# Nanobody variants against NLRC5 from *Bombina bombina*

Target sequence: MLPRLKHLRNLDLKLCGILDNIFKTLAHGFRSCQHLEEIILSWNSIGDEGACALATELNHMRKLRILDLEKNQITKQGAESVTQALISCLRIQVVRLWGNKISKDDEERLLEQEPRITF

Starting nanobody, numbered sequentially along the chain: QVQLVESGGGVVQPGRSLRLSCAASGSTLINLLMGWYRQAPGKQRELVASILTGFNITNYADSVKGRFTISRDNSKNTMYLQMNSLKPEDTAVYYCYAVEVTAISEGTVRGSLYWGQGTQVTVSS

Structure prediction before any mutation:
Amino acid sequence: MLPRLKHLRNLDLKLCGILDNIFKTLAHGFRSCQHLEEIILSWNSIGDEGACALATELNHMRKLRILDLEKNQITKQGAESVTQALISCLRIQVVRLWGNKISKDDEERLLEQEPRITF
Amino acid sequence: QVQLVESGGGVVQPGRSLRLSCAASGSTLINLLMGWYRQAPGKQRELVASILTGFNITNYADSVKGRFTISRDNSKNTMYLQMNSLKPEDTAVYYCYAVEVTAISEGTVRGSLYWGQGTQVTVSS
Repeated sequence: MLPRLKHLRNLDLKLCGILDNIFKTLAHGFRSCQHLEEIILSWNSIGDEGACALATELNHMRKLRILDLEKNQITKQGAESVTQALISCLRIQVVRLWGNKISKDDEERLLEQEPRITF
Repeated sequence: QVQLVESGGGVVQPGRSLRLSCAASGSTLINLLMGWYRQAPGKQRELVASILTGFNITNYADSVKGRFTISRDNSKNTMYLQMNSLKPEDTAVYYCYAVEVTAISEGTVRGSLYWGQGTQVTVSS
């Protein structure tokens, strides 16, 4: 898989039925795809464990600019993990988190901390 | 179209072993990940095991760690689940699944998740 995809720039996994524990395993492969610029994961069932697993991989993804996690199952905890990881990810331009399980108050606090996140 | 076919299910006594197989056919896609889910009567589907293609990275449900082993034969495009020390609570329909991608434009791939039809495993005296 990963050696054949090492040149990949865009990965679209929108509406794939991906469950959180499947994604947790899949996310570990992302560190080997160092040319990725855009990852679309919208409309799946990714939760906090998957989001945290992805967050640990973000610093290996030196070209990533767009991360779309809209319409998943992420709560405050997963969103905070991603937000913390963004501190070291200077090339990321936007992280989309609309339609998850994050309260409006938490969305406002996260946006103040990290303006690259959209709700 | 990718077809996933499970085999190896059956009825066994507690403490015995079974080996499930999942063969993928008709695929020209790039496989990212394969694994097993199960669904017992009246319960939600749960992950049993998964294996990331190209790495020896696996994930197991806590309830099967130490008893089940997922493995893969890339030359045959077949995935296996070795199930040892089976318990009545392992009784379920077992489904294999695969995440596979195809190119849709230069530098861009689109993924899909595929499921098998399921194979029954029953553990009872």

All structures, and all gains, losses and neutral outcomes, were computed rather than measured.

## 1. I57V + G111P

Swapping in I57V + G111P was predicted to leave binding about equal to the baseline, the starting nanobody. In a shifted pose, CDR2 position 57 exchanged the target's His28 for Asn21 and Ile22. Proline lacks a backbone NH, and CDR3 position 111 lost its backbone hydrogen bond to the target's Asp12. Its packing against Asp12, Leu13 and Cys16 may have compensated.

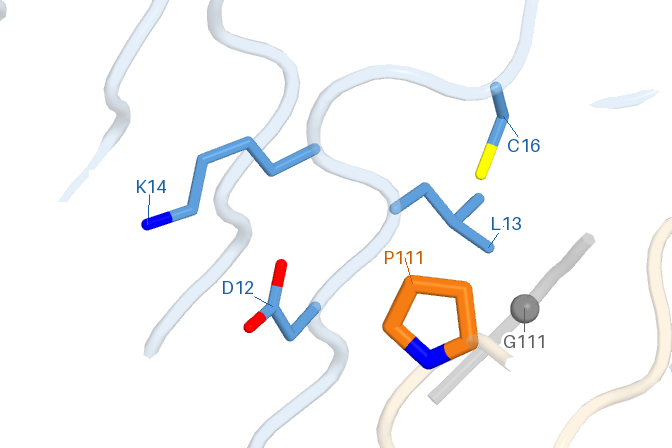
G111P beside target Asp12, Leu13, Lys14 and Cys16, with the old side chain gray, the new one orange and target residues blue. In every panel, a dashed line is a polar contact in that particular model; the description keeps to bonds found in a majority of the models.

## 2. N31R + L32H

In the prediction, the N31R + L32H mutant looked like a large step backward. In CDR1, Asn31 had only grazed the target's Met1, and arginine found no steady partner. Leu32 had rested on the target's Met1 and Leu26, whereas histidine reached only Leu5. A polar ring probably suited this hydrophobic patch poorly, though either mutation could have contributed.

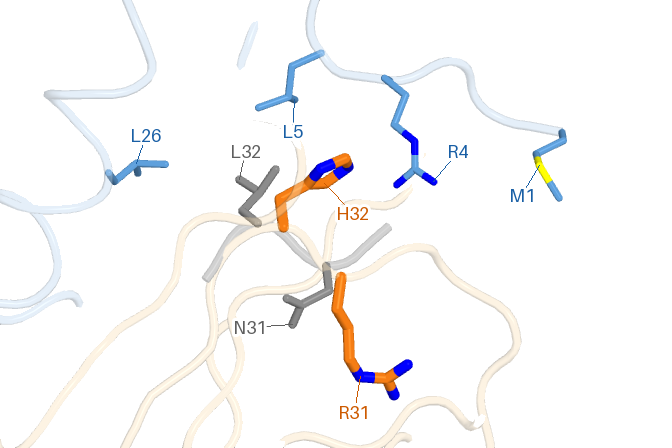
N31R + L32H with target Met1, Arg4, Leu5 and Leu26.

## 3. R110K + G111E

The R110K + G111E variant was predicted to bind far less strongly than the baseline, and could not be placed reliably on the target. The original CDR3 residues both held the target's Asp12, Arg110 by a salt bridge and Gly111 through the backbone. Glutamate might have repelled that aspartate, but this remained conjecture.

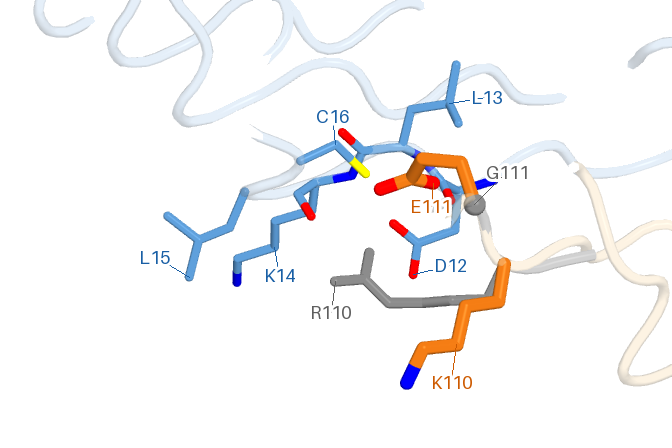
R110K + G111E laid onto the earlier pose, with target Asp12 through Cys16.

## 4. G107N + R110G

Introducing G107N + R110G made a much weaker predicted binder. Asn107 preserved CDR3's backbone hydrogen bonds to the target's Arg9 and Asn10. Gly110, having no side chain, gave up the salt bridge to target Asp12 and the hydrogen bond to the Lys14 backbone, the likelier source of the decline.

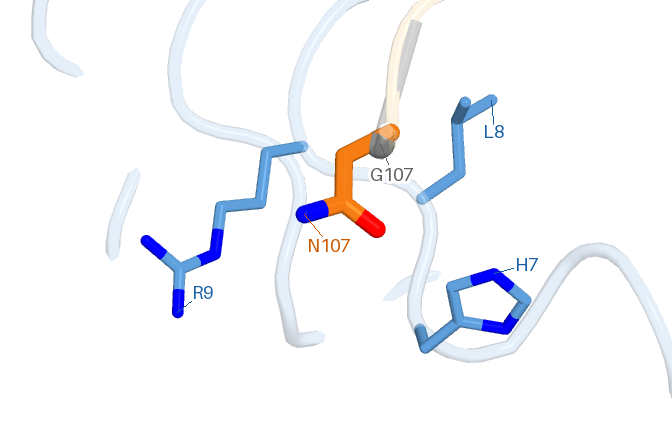
G107N with target His7, Leu8 and Arg9.

## 5. V99D + L113F

The V99D + L113F mutant looked far worse in the model, and its pose was uncertain. In CDR3, Val99 had brushed the target's Ile22 and Leu113 had leaned on its Gly17. Charge near a hydrophobic surface or crowding by the ring were both plausible, untested explanations.

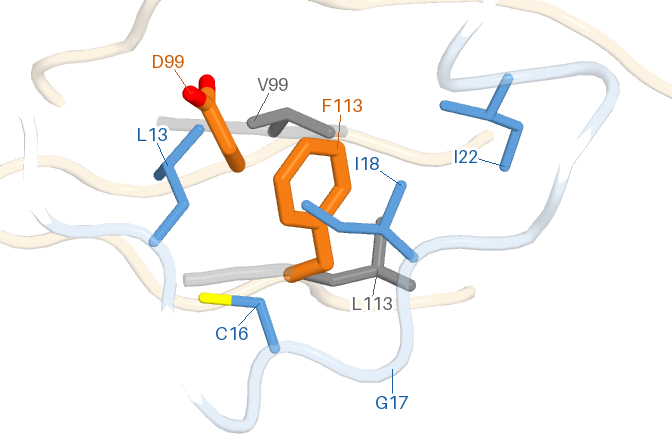
V99D + L113F with target Leu13, Cys16, Gly17, Ile18 and Ile22.

## 6. N31G

The N31G variant was expected to bind less strongly than the baseline. A marginal contact with the target's Met1 vanished, and binder Ile30 and Thr53 left target Leu5 and Met1, respectively. Glycine may have loosened CDR1, since the direct contact explained little.

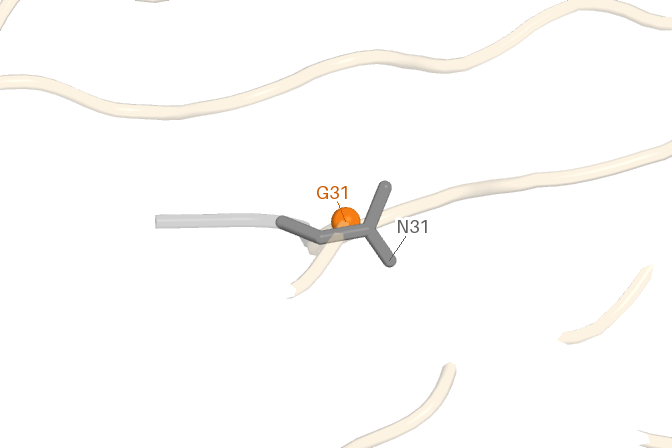
N31G with the old binder laid onto the new pose and no target residue close enough to draw.

## 7. L33Q

Swapping in L33Q sharply weakened predicted binding. CDR1's Leu33 had packed against Thr25 on a target helix, while glutamine merely skimmed Met1. Binder Leu32 also left target Leu26, and framework Tyr37 lost its hydrogen bond to target Asn21. This suggested that a hydrophobic residue at 33 helped seat the nanobody on the helix.

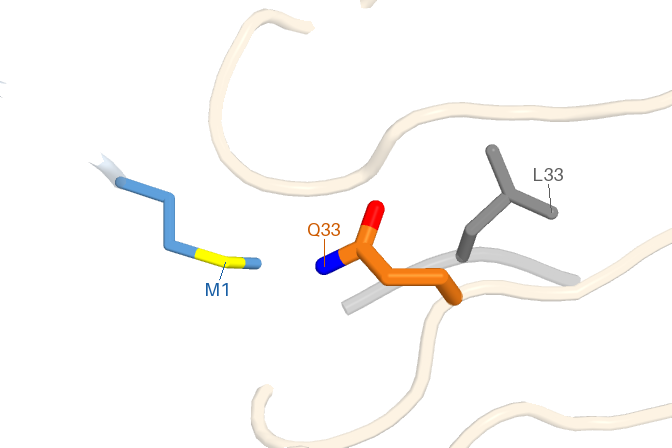
L33Q near target Met1, with the old binder laid onto the new pose.

## 8. V99T

Computationally, the V99T mutant looked like a wash. Threonine, shaped like valine but carrying a hydroxyl, traded a faint contact with the target's Ile22 for packing and a hydrogen bond to the backbone of its Cys16. The pose shifted, and losses such as the bond from binder Tyr37 to target Asn21 may have offset the gain.

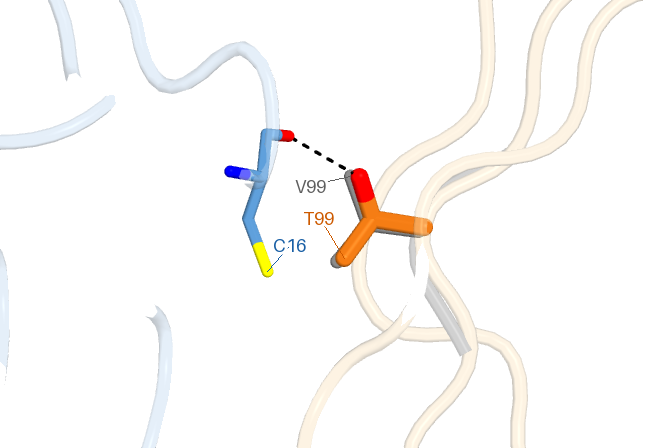
V99T near target Cys16, with the old binder laid onto the new pose.

## 9. G111Y

The G111Y variant was predicted to bind about as strongly as the baseline. Tyrosine kept the backbone bond to the target's Asp12 and added packing on Leu11 and Leu13. There was evidently room for a ring, but binder Ile30, Leu33 and Tyr37 each shed a contact, perhaps cancelling the benefit.

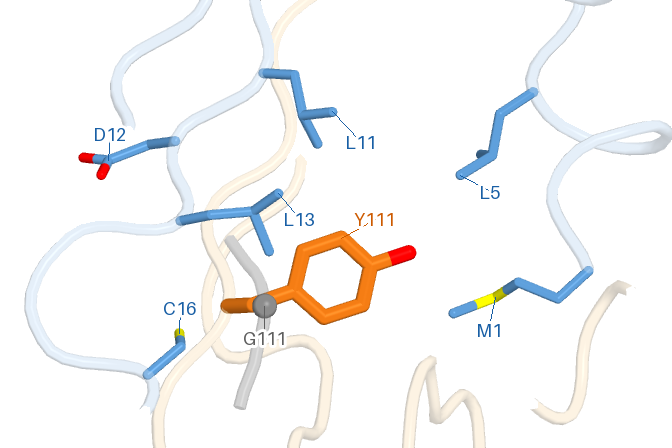
G111Y with target Met1, Leu5, Leu11, Asp12, Leu13 and Cys16.

## 10. N59L + G111A

Introducing N59L + G111A left a weaker predicted binder. CDR2's Leu59 packed on the target's Thr25, which asparagine had only grazed. Ala111 kept the backbone bond to target Asp12 and touched Leu13. Binder Tyr37 lost its hydrogen bond to target Asn21, but so had the neutral V99T variant, leaving the decline unexplained.

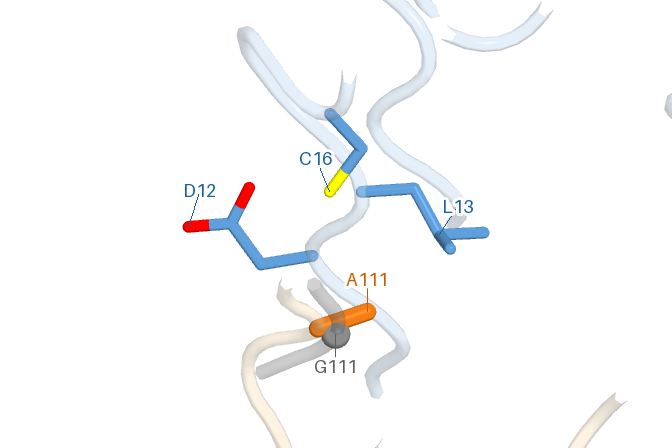
G111A with target Asp12, Leu13 and Cys16.

## 11. L32Q + Y97F

The L32Q + Y97F mutant looked like a major setback in the prediction. Phe97, at the base of CDR3, packed on the target's Ile22 as tyrosine had. Gln32, like histidine earlier, exchanged target Met1 and Leu26 for Leu5. Replacing that leucine with a polar residue was thus the stronger suspect, though it was not isolated.

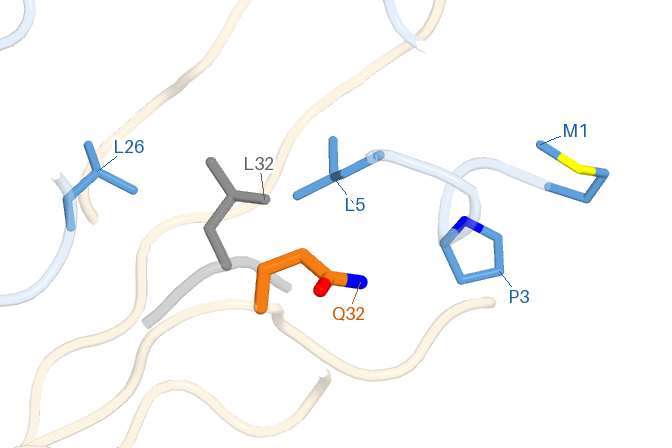
L32Q with target Met1, Pro3, Leu5 and Leu26.

## 12. G107R + T108V

The G107R + T108V variant was computed to bind less strongly than the baseline. Arg107 kept its backbone bonds but brought a positive charge close to the target's Arg9. Val108 still packed on target Asn10 but lacked threonine's hydrogen-bonding hydroxyl. Either change could have accounted for the drop.

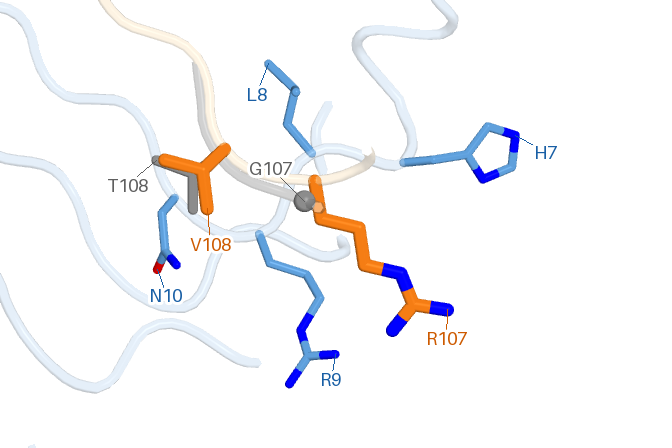
G107R + T108V with target His7, Leu8, Arg9 and Asn10.

## 13. G111D

Swapping in G111D reduced predicted binding. Aspartate sat close to the target's Asp12, the backbone bond disappeared and the pose shifted. Because the proline variant had lost that bond without a net penalty, repulsion between like charges was the more persuasive explanation.

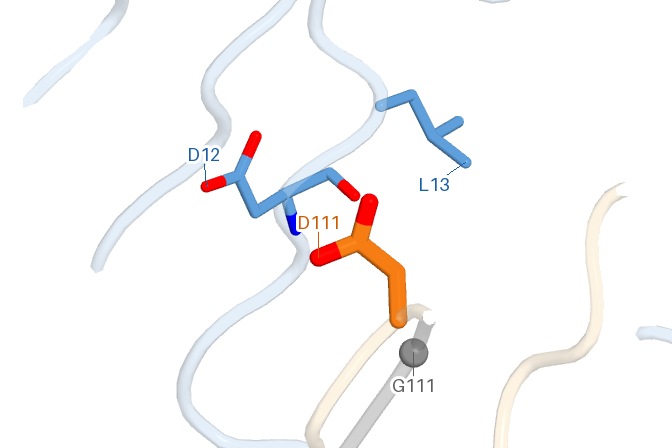
G111D near target Asp12 and Leu13, with the old binder laid onto the new pose.

## 14. T53L + S112N

In the model, the T53L + S112N mutant looked like a step backward. CDR2's Thr53 had packed on the target's Met1, but the larger leucine made no lasting contact. In CDR3, Asn112 only brushed target Cys16, as serine had. The lost packing may have mattered, although the two mutations were not separated.

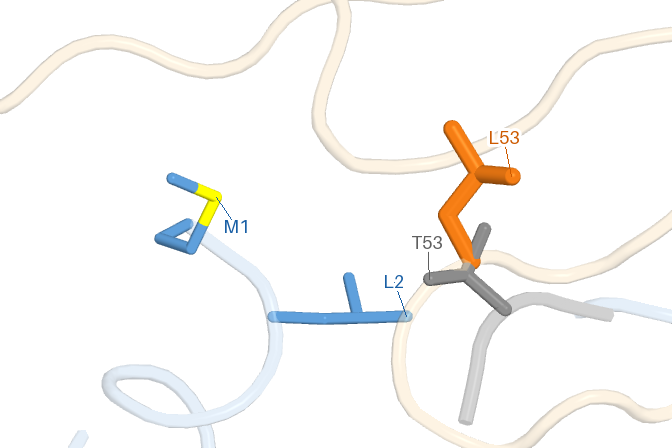
T53L with target Met1 and Leu2.

## 15. L32D + F55R

The L32D + F55R variant was predicted to bind far less strongly than the baseline. Asp32 hydrogen-bonded to the backbone of target Met1 but abandoned Leu26. In CDR2, Arg55 replaced phenylalanine's packing on the target's Leu2 and Ser32 with a hydrogen bond to that serine. The polar bonds apparently could not repay the lost hydrophobic contact.

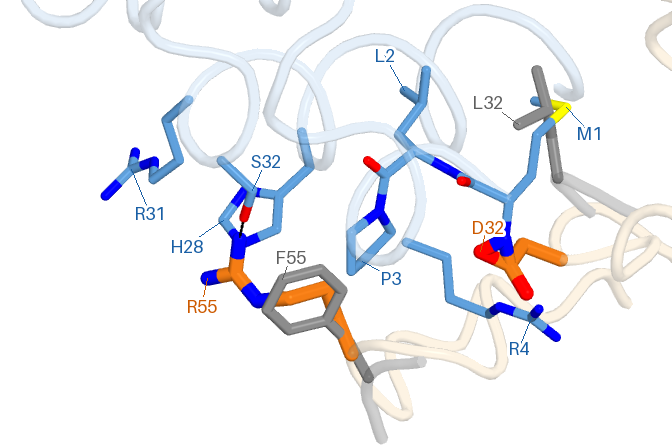
L32D + F55R with target Met1 through Arg4, His28, Arg31 and Ser32.

## 16. S112G

Swapping in S112G made a much stronger predicted binder, which became the baseline. Serine had only grazed the target's Cys16, and glycine only grazed Leu13 and Cys16. The gains lay nearby: binder Leu113 reached target Ile18 and Trp115 reached Leu19, although Ile57 left His28. Glycine's small size and backbone freedom may have let CDR3 settle more closely.

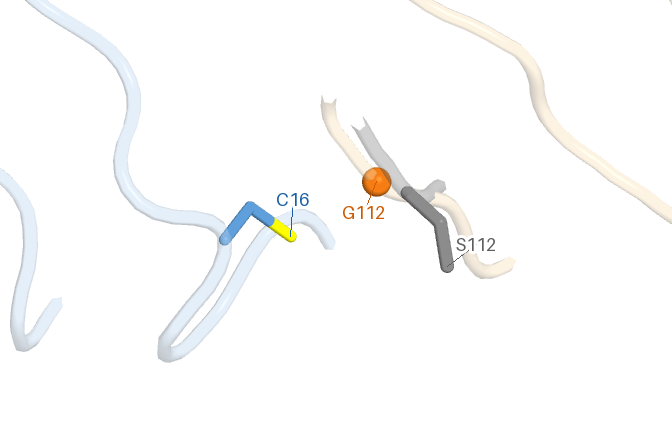
S112G with target Cys16.

## 17. I57Y + T108S

Added to S112G, I57Y + T108S looked like an improvement in the prediction, and both mutations were carried forward. Ile57 had no steady partner in that baseline, whereas tyrosine packed on the target's Thr25 and His28. Neighbouring binder Phe55 gained target His28 and Arg31. Ser108 gave up packing on target Asn10 but kept the hydrogen bond. Broader aromatic contact with the helix was a plausible cause, though neither mutation was tried alone.

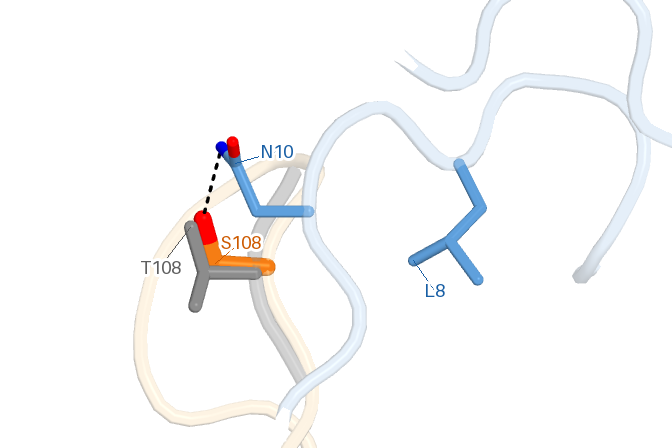
T108S with target Leu8 and Asn10.

## 18. L32Y + Y97E

The L32Y + Y97E variant was expected to bind far less strongly than the updated baseline. Leu32 had packed on the target's Leu5 and Leu26, but tyrosine found no stable contact. Glu97 only skimmed target Gly17 and Ile22, where Tyr97 had packed against Ile22. Both positions lost hydrophobic contact, so both may have contributed.

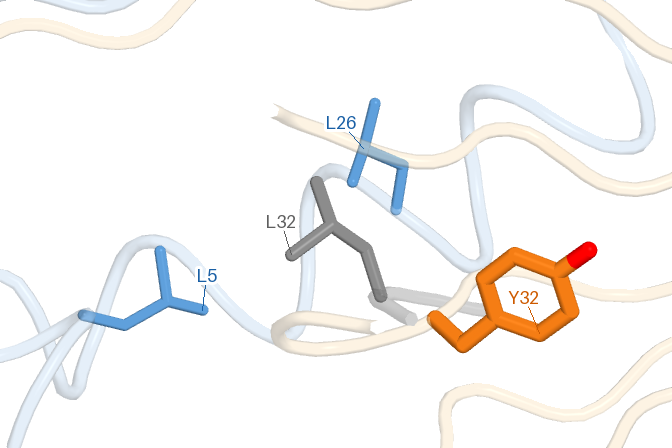
L32Y with target Leu5 and Leu26.

## The final design

The best design, I57Y + T108S + S112G, had a confidently modelled interface and was predicted to bind far more strongly than the starting nanobody.

Final sequence: QVQLVESGGGVVQPGRSLRLSCAASGSTLINLLMGWYRQAPGKQRELVASILTGFNYTNYADSVKGRFTISRDNSKNTMYLQMNSLKPEDTAVYYCYAVEVTAISEGSVRGGLYWGQGTQVTVSS

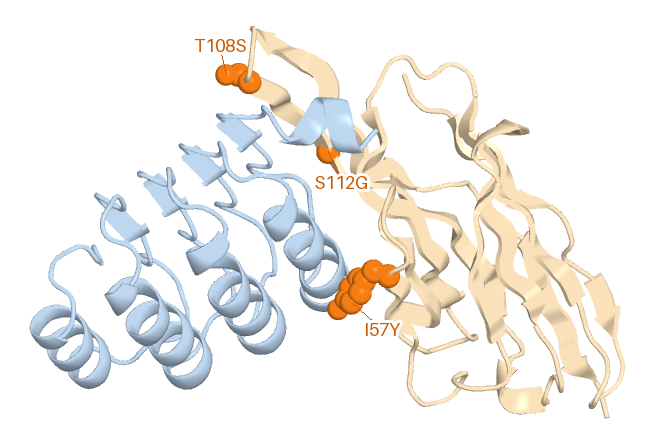
The final complex, with the target pale blue, the binder pale orange and side chains differing from the start as orange spheres.

## What the target wanted

Along the target's Arg9 to Asp12 segment, the predictions favored backbone pairing by binder residues 107, 109 and 111, a hydroxyl at 108 for target Asn10, and Arg110 opposite target Asp12. Glycine at 112 gave the clearest single gain. Position 111 tolerated tyrosine, and proline alongside I57V, but variants with an acid there fared worse, as did the one placing arginine at 107.

Against the target's helices and N-terminus, the predictions favored hydrophobic packing from binder Leu32, Leu33 and Leu52, with aromatics at 37, 55, 57 and 97. They supported keeping Asn31 and Thr53, and avoiding polar or charged replacements for Leu32 and Leu33. Every variant that changed Leu32 fared far worse, although each also carried a second mutation.